User: The target is nitroreductase A from Opalinidae sp., possibly just one domain of it.

Target sequence: MSKTFLEVIDSRISATQFSDKPVSDEIINQILQILSKCPTARNAHCYHICVVKDEKLKQQVAEHSNNQMWIASAPVLLVFFRDIKKRREVTGSDAEEHFSLVDATIACTYAQLAVENLGLKSRWIGGIDNVNMHKLFGLNPLFVATSVLPIGYVNSELKHNHQPYDMKTVTTFH

Starting minibinder: SSYEALFDELGTDFSPLMQRAAAHFLEGILEKQGDSSKAAVKKIAKELAGMSRDELIKAIEDFYNN

Co-folded model of the target and the binder:
């Protein structure tokens, strides 16, 4: 590992421009192995991930992301889905569907940190067509898209001013 | 999908996401049958709306094989 946890947090930045350098299958598999350890409600992993390298399919995902076509320039996309049927064995209630969103969100958050730790950059995309995205992948409608994560190398060191949020505005002590 | 409003009219106990899934399933059934007449739409929608959550999930999984 090349970074401490705090270095990963401090270096994480959103990127919308990527180099042409491909992302190896080894790197993608390392990201997925990190995700296998993310916390989920009842360890159920009520999410699904589509790994997209196909150029035509990347363009279709970008079109389904409010026409943000820069997304297709990334060498690989991870498309996260919540799996709304899988929750039944864990909760048996309407909360089943809600926790699939939680699971998919945690998985995507871990993916961003894993990407940063491995020397790549990404950007969380929530502006997506969550109604029809599953059709691009032949998934049934019980899989509902939650986010798209473009991943790649960047040509130059990106610098940004990390403006930490004022936690006093959202914190109370008891 | 365009069929979600039909399930609102029928008054299901499904969550909004299950209603959306049912609407997509209805669309898929109509495409496979090649009959999207208003009569076919209403007949199939009533059948789906009458299912339990478990029955609907099972039917969707069987139709899509995933």
């Amino acid at each position: 590992m090349s970074k401490t946890f705090l270095e990963v947090i401090d270096s994480r930045i959103s990127a919308t421009q990527f180099s042409d350098k491909p992302v190896s299958d080894e790197i993608i598999n390392q990201i997925l192995q990190i995700l296998s350890k993310c916390p989920t409600a009842r360890n159920a992993h009520c999410y699904h991930i589509c790994v997209v390298k196909d150029e035509k399919l990347k363009q279709q995902v970008a079109e389904h992301s409010n026409n943000q076509m820069w997304i297709a320039s990334a060498p690989v996309l991870l498309v996260f889905f919540r799996d709304i049927k899988k929750r039944r064995e864990v909760t048996g209630s309407d909360a089943e569907e809600h926790f699939s969103l939680v699971d998919a969100t945690i998985a995507c958050t871990y993916a961003q940190l894993a990407v940063e730790n491995l020397g790549l950059k990404s950007r969380w995309i929530g502006g997506i067509d969550n109604v029809n995205m599953h059709k691009l992948f032949g998934l049934n409608p019980l899989f509902v898209a939650t986010s798209v994560l473009p991943i790649g190398y960047v040509n130059s060191e990106l610098k940004h001013n990390h403006q930490p949020y004022d936690m006093k505005t959202v914190t109370t002590f008891h | 999908s365009s069929y979600e409003a039909l399930f609102d009219e029928l008054g299901t106990d499904f969550s909004p996401l299950m209603q959306r899934a049912a609407a997509h399933f209805l669309e898929g059934i109509l495409e496979k049958q090649g009959d999207s007449s208003k009569a076919a739409v209403k007949k199939i929608a009533k059948e789906l709306a009458g299912m339990s959550r478990d029955e609907l999930i099972k039917a969707i999984e069987d139709f899509y094989n995933n």

What is the site like?

Model: The target offers nonpolar Ile84, Val131, Pro141 and Leu142 alongside charged Lys85, Arg88, Glu97 and Lys135. The 66-residue binder meets them mainly with helices 2 and 4; all higher residue numbers here belong to the target. Every structure and outcome we discuss is computed, not measured.

User: The first candidate combines R20M and E61K. The binder's Arg20 hydrogen-bonds to Asn130 and touches Val131, while Glu61 forms a salt bridge with Lys85. What happens?

Model: It ranks far worse than the parent sequence, meaning the best design so far, which is replaced only when beaten. No reliable binding arrangement emerges. Lys61 may repel Lys85, but neither substitution is isolated.

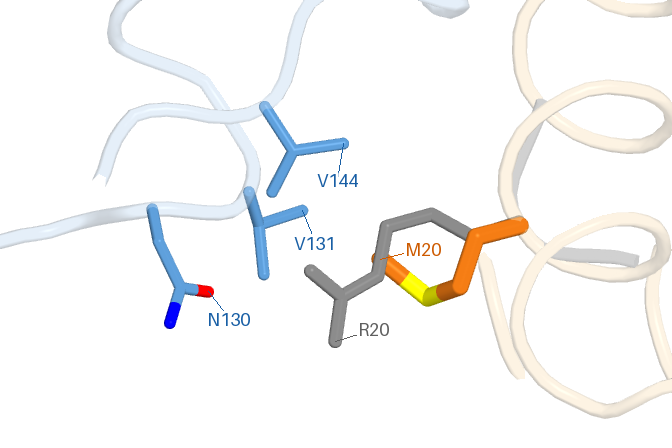
R20M overlaid on the parent's pose near Asn130 and Val131, with the old side chain gray, the new one orange and target residues blue. The close-ups each come from a single predicted structure, whose polar contacts are dashed; the discussion ignores those that don't recur across predictions.

User: Leu17, in helix 2, rests against the target's Ile84. What does L17A do?

Model: It is predicted to weaken binding. Alanine still reaches Ile84, and the binder's Arg53 gains contact with Arg88, but a methyl group probably fills the space less well.

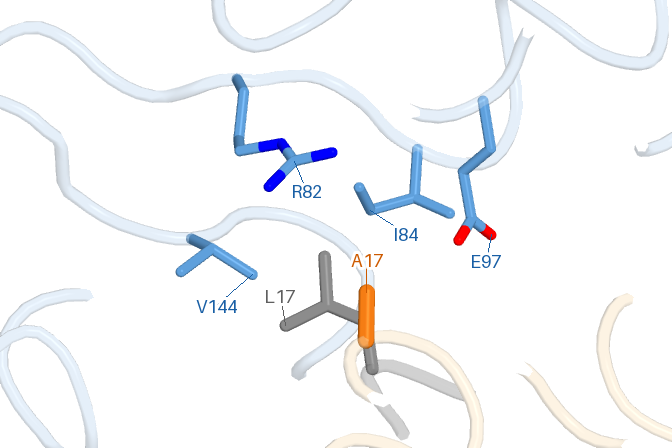
L17A beside target Ile84 and Glu97.

User: What about E61S with Y64L? In helix 4, Glu61 pairs with Lys85 and Tyr64 lies against Asn140 and Pro141.

Model: The pair ranks far worse, and the binder cannot be placed with confidence. Losing the salt bridge, the aromatic ring or both could be responsible.

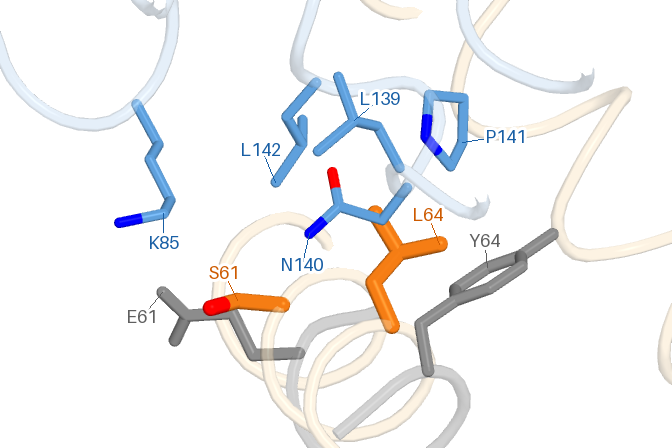
E61S and Y64L overlaid on the parent's pose near target Lys85, Asn140 and Pro141.

User: Ala21, in helix 2, touches the target's Pro141. How does A21S fare?

Model: It ranks worse, with no dependable pose. A hydroxyl may be costly to bury against a nonpolar proline ring.

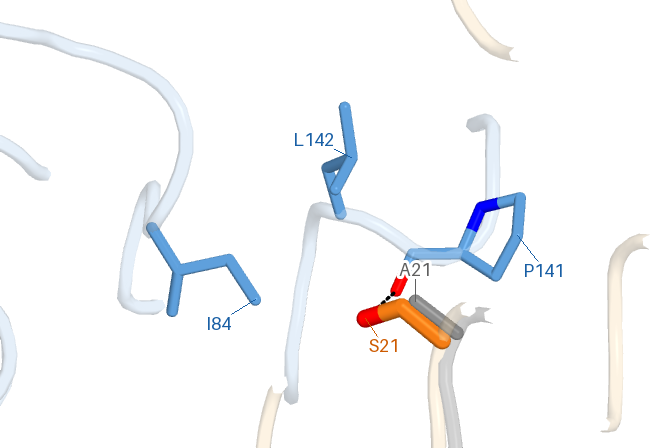
A21S near target Ile84, Pro141 and Leu142.

User: And L17V, replacing the leucine that meets Ile84?

Model: This is predicted to be very harmful, and the docking becomes uncertain. Valine is shorter and branches next to the backbone, so it may both lose reach and suit the helix poorly.

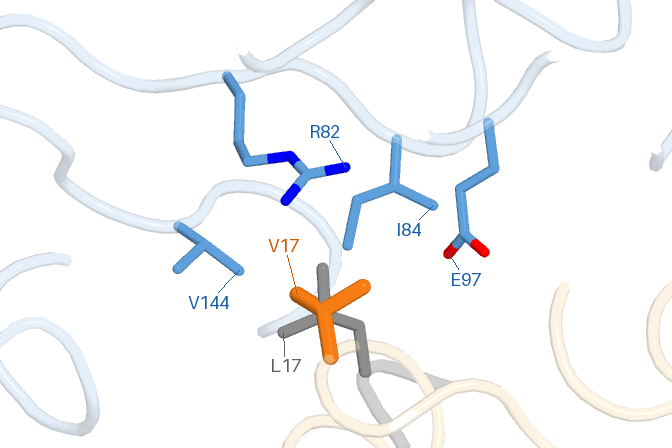
L17V near target Ile84 and Val144.

User: Another candidate joins L17M with I60N. Leu17 contacts Ile84, and Ile60 in helix 4 covers Asn140, Pro141 and Leu142. How does it compare?

Model: It ranks far worse and yields no trustworthy complex. Polar asparagine plausibly suits that largely nonpolar target loop badly, though methionine may contribute.

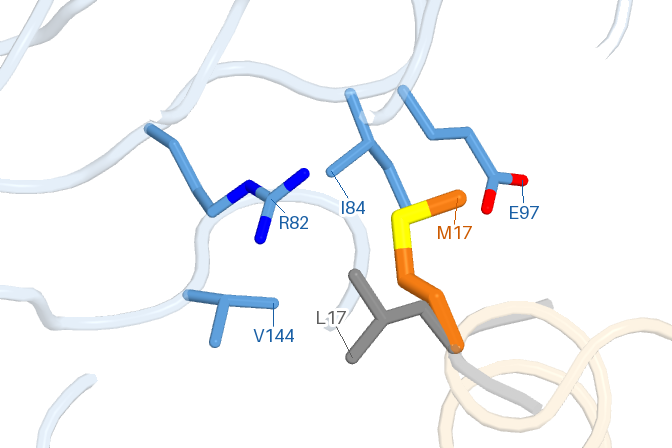
L17M overlaid on the parent's pose near target Ile84 and Glu97.

User: His24, in helix 2, hydrogen-bonds to the backbone of Val131 and touches Val131, His134 and Pro141. What comes of H24L?

Model: It ranks better and becomes the parent sequence. Leucine keeps the Val131 and Pro141 contacts, giving up His134 and the hydrogen bond. A nonpolar side chain probably matches these partners better, since burying histidine means stripping water from its polar ring.

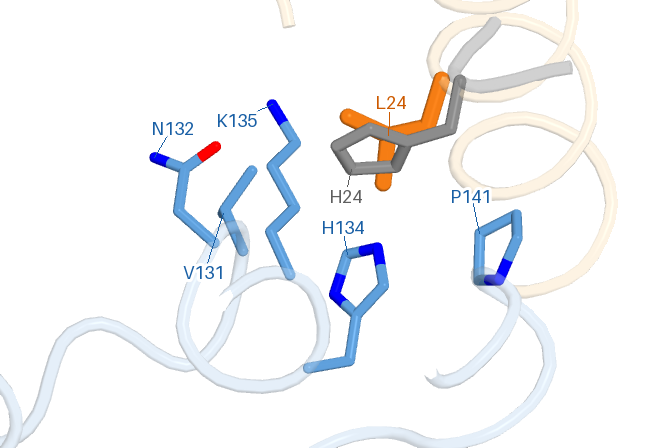
H24L beside target Val131, His134 and Pro141.

User: What about Y64D, where the binder's ring lies on Asn140 and Pro141?

Model: Predicted binding weakens sharply, and no clear pose remains. Aspartate likely fails because it puts a small charged group where a broad ring covered proline.

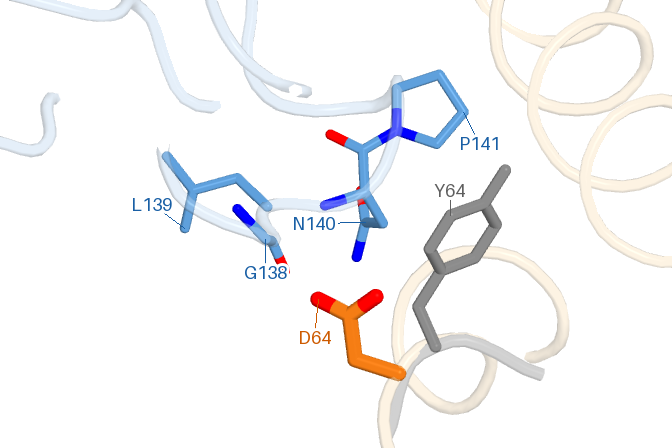
Y64D overlaid on the parent's pose near target Asn140 and Pro141.

User: Take L17Y with R53M. Leu17 now touches Ile84 and Glu97. Arg53, in helix 4, hydrogen-bonds to the Ile84 backbone and forms salt bridges with Asp94 and Glu97, close to the like-charged Arg88.

Model: This candidate ranks far worse. Tyrosine keeps leucine's partners and adds a hydrogen bond and packing with Arg82, while Met53 only grazes Arg88 and Asp94. The lost salt bridges may outweigh those gains, or the ring may be too bulky.

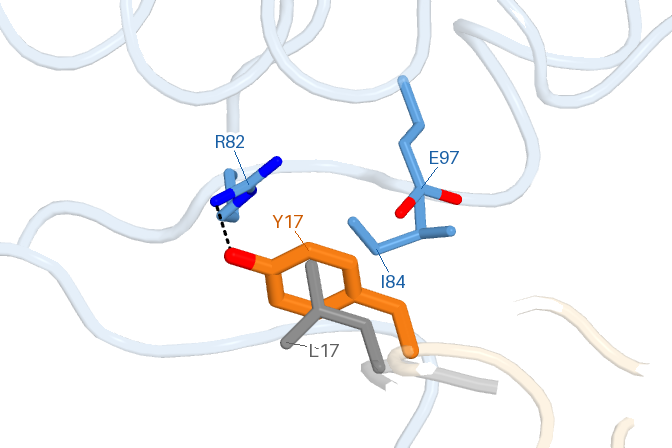
L17Y beside target Arg82, Ile84 and Glu97.

User: Ile57, in helix 4, sits against Lys85 and Leu142. What does I57M do?

Model: It is predicted to be harmless, ranking about the same, so the parent sequence stays. Methionine keeps both partners and also reaches Arg88, a gain perhaps offset by its greater flexibility.

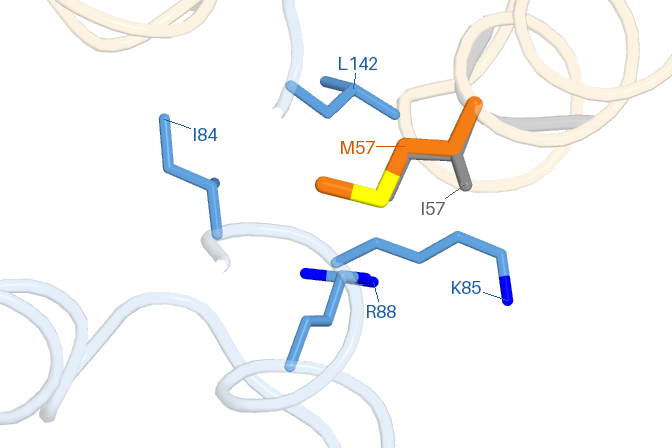
I57M beside target Lys85, Arg88 and Leu142.

User: And A21I, at the alanine facing Pro141?

Model: That ranks worse. Isoleucine contacts Ile84, Pro141 and Leu142, but the binder's Leu17 loses Ile84 and its Met18 loses Leu142. The extra bulk seems to push its neighbours off the target.

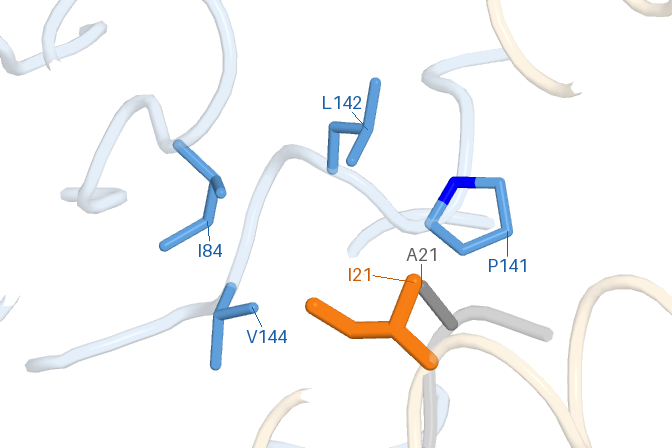
A21I among target Ile84, Pro141 and Leu142.

User: How about L6A together with I57M? Leu6, in helix 1, has no steady target contact, while Ile57 meets Lys85 and Leu142.

Model: The combination is predicted to be helpful, and both substitutions carry forward. Met57 again adds Arg88, while Arg53 loses its salt bridge to Glu97. Since I57M alone is neutral, L6A appears to matter, either by itself or with methionine. The contacts do not explain why.

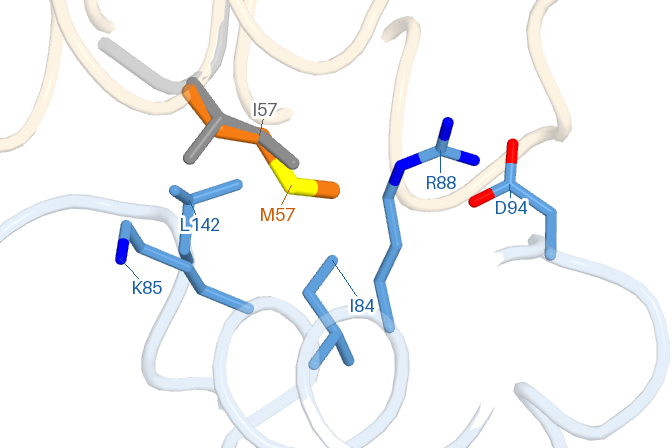
I57M near target Lys85, Arg88, Asp94 and Leu142.

User: Arg20, in helix 2, still hydrogen-bonds to Asn130 and touches Val131. What follows from R20Q?

Model: It is predicted to strengthen binding and enters the parent sequence. Glutamine keeps Val131 without the Asn130 bond. A shorter, neutral side chain may be easier to accommodate against valine.

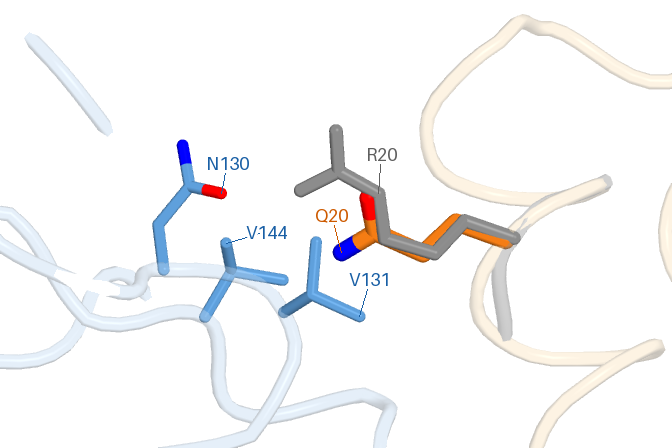
R20Q beside target Asn130 and Val131.

User: Consider M18R with I60A. Met18, in helix 2, touches Leu142, and Ile60 spans Asn140 to Leu142.

Model: Together they rank far worse, leaving the binder's placement unresolved. Adding a charge and shrinking a side chain could each spoil the nonpolar packing around Leu142.

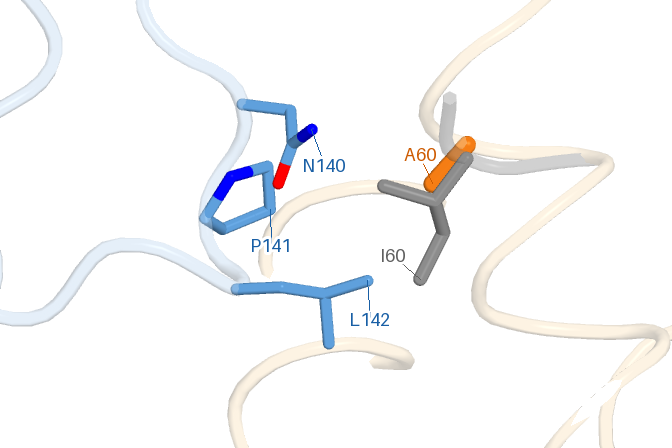
I60A overlaid on the parent's pose near target Asn140, Pro141 and Leu142.

User: Phe25, in helix 2, only brushes Pro141. What is the effect of F25L?

Model: It is predicted to be very harmful. Leu25 makes no lasting target contact, and the binder's terminal Asn66 loses its contact with Leu139. The interface explains little of this; the ring may support the binder's own fold.

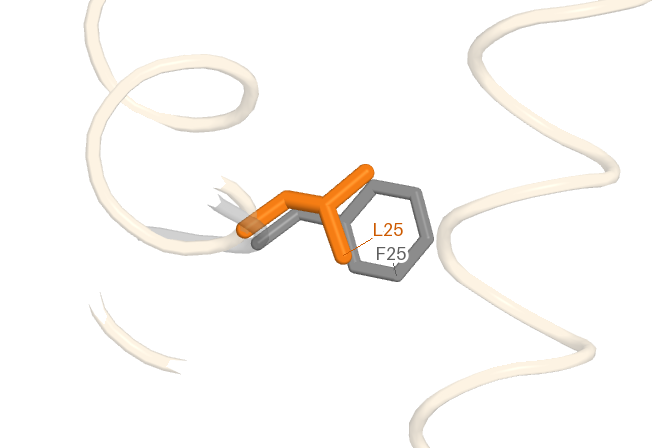
F25L, with no target residue close enough to be drawn.

User: Glu27, in helix 2, forms a salt bridge with Lys135. What about E27D?

Model: The candidate ranks far worse. Asp27 has no stable target partner, and Arg53 loses its packing against Asp94. Aspartate keeps the charge but, being one carbon shorter, probably cannot reach the lysine.

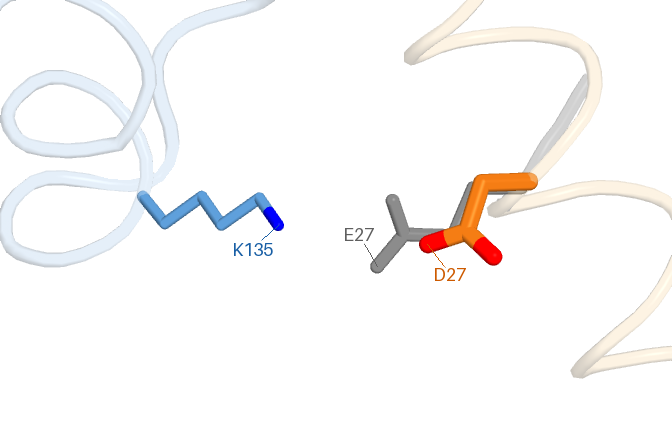
E27D near target Lys135.

User: Which design comes out best, and what does this target want?

Model: The best carries L6A, R20Q, H24L and I57M. It ranks far better than the start and has a confidently predicted interface.

Final sequence: SSYEAAFDELGTDFSPLMQQAAALFLEGILEKQGDSSKAAVKKIAKELAGMSRDELMKAIEDFYNN

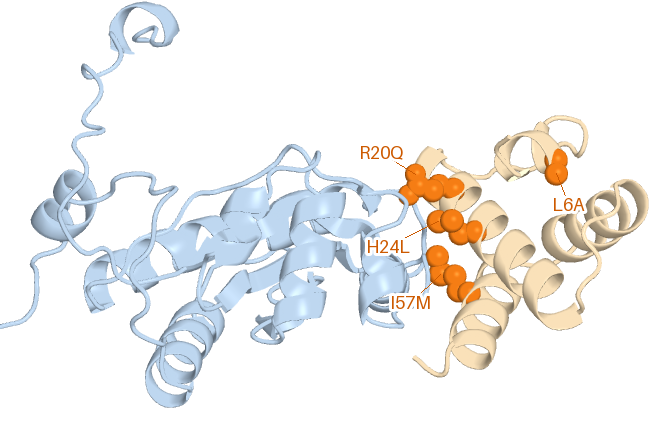
The final complex, with the target pale blue, the binder pale orange and side chains that differ from the start as orange spheres.

The predictions favor a closely fitted nonpolar surface over the target's Ile84, Val131, Pro141 and Leu142. On binder helix 2, that means leucine at 17 and 24, a small alanine at 21 and neutral glutamine at 20. On helix 4, Tyr64 covers Asn140 and Pro141, and position 57 accepts isoleucine or methionine. Met18 and Ile60 also look worth keeping, though they change only in pairs.

Around this surface, the favored design matches charges: binder Glu27 with Lys135, Arg53 with Asp94, Asp54 with Arg88, and Glu61 with Lys85. Only Glu27 is tested alone, and its length appears essential. Binder Ser15 and Asn66 add untested hydrogen bonds.

The predictions argue against shortening Leu17, adding polarity or bulk at 21, putting aspartate at 27 or 64, and trading Phe25 for leucine. They also reward fit over sheer contact: isoleucine at 21 touches more of the target and ranks worse, while leucine at 24 touches less and ranks better.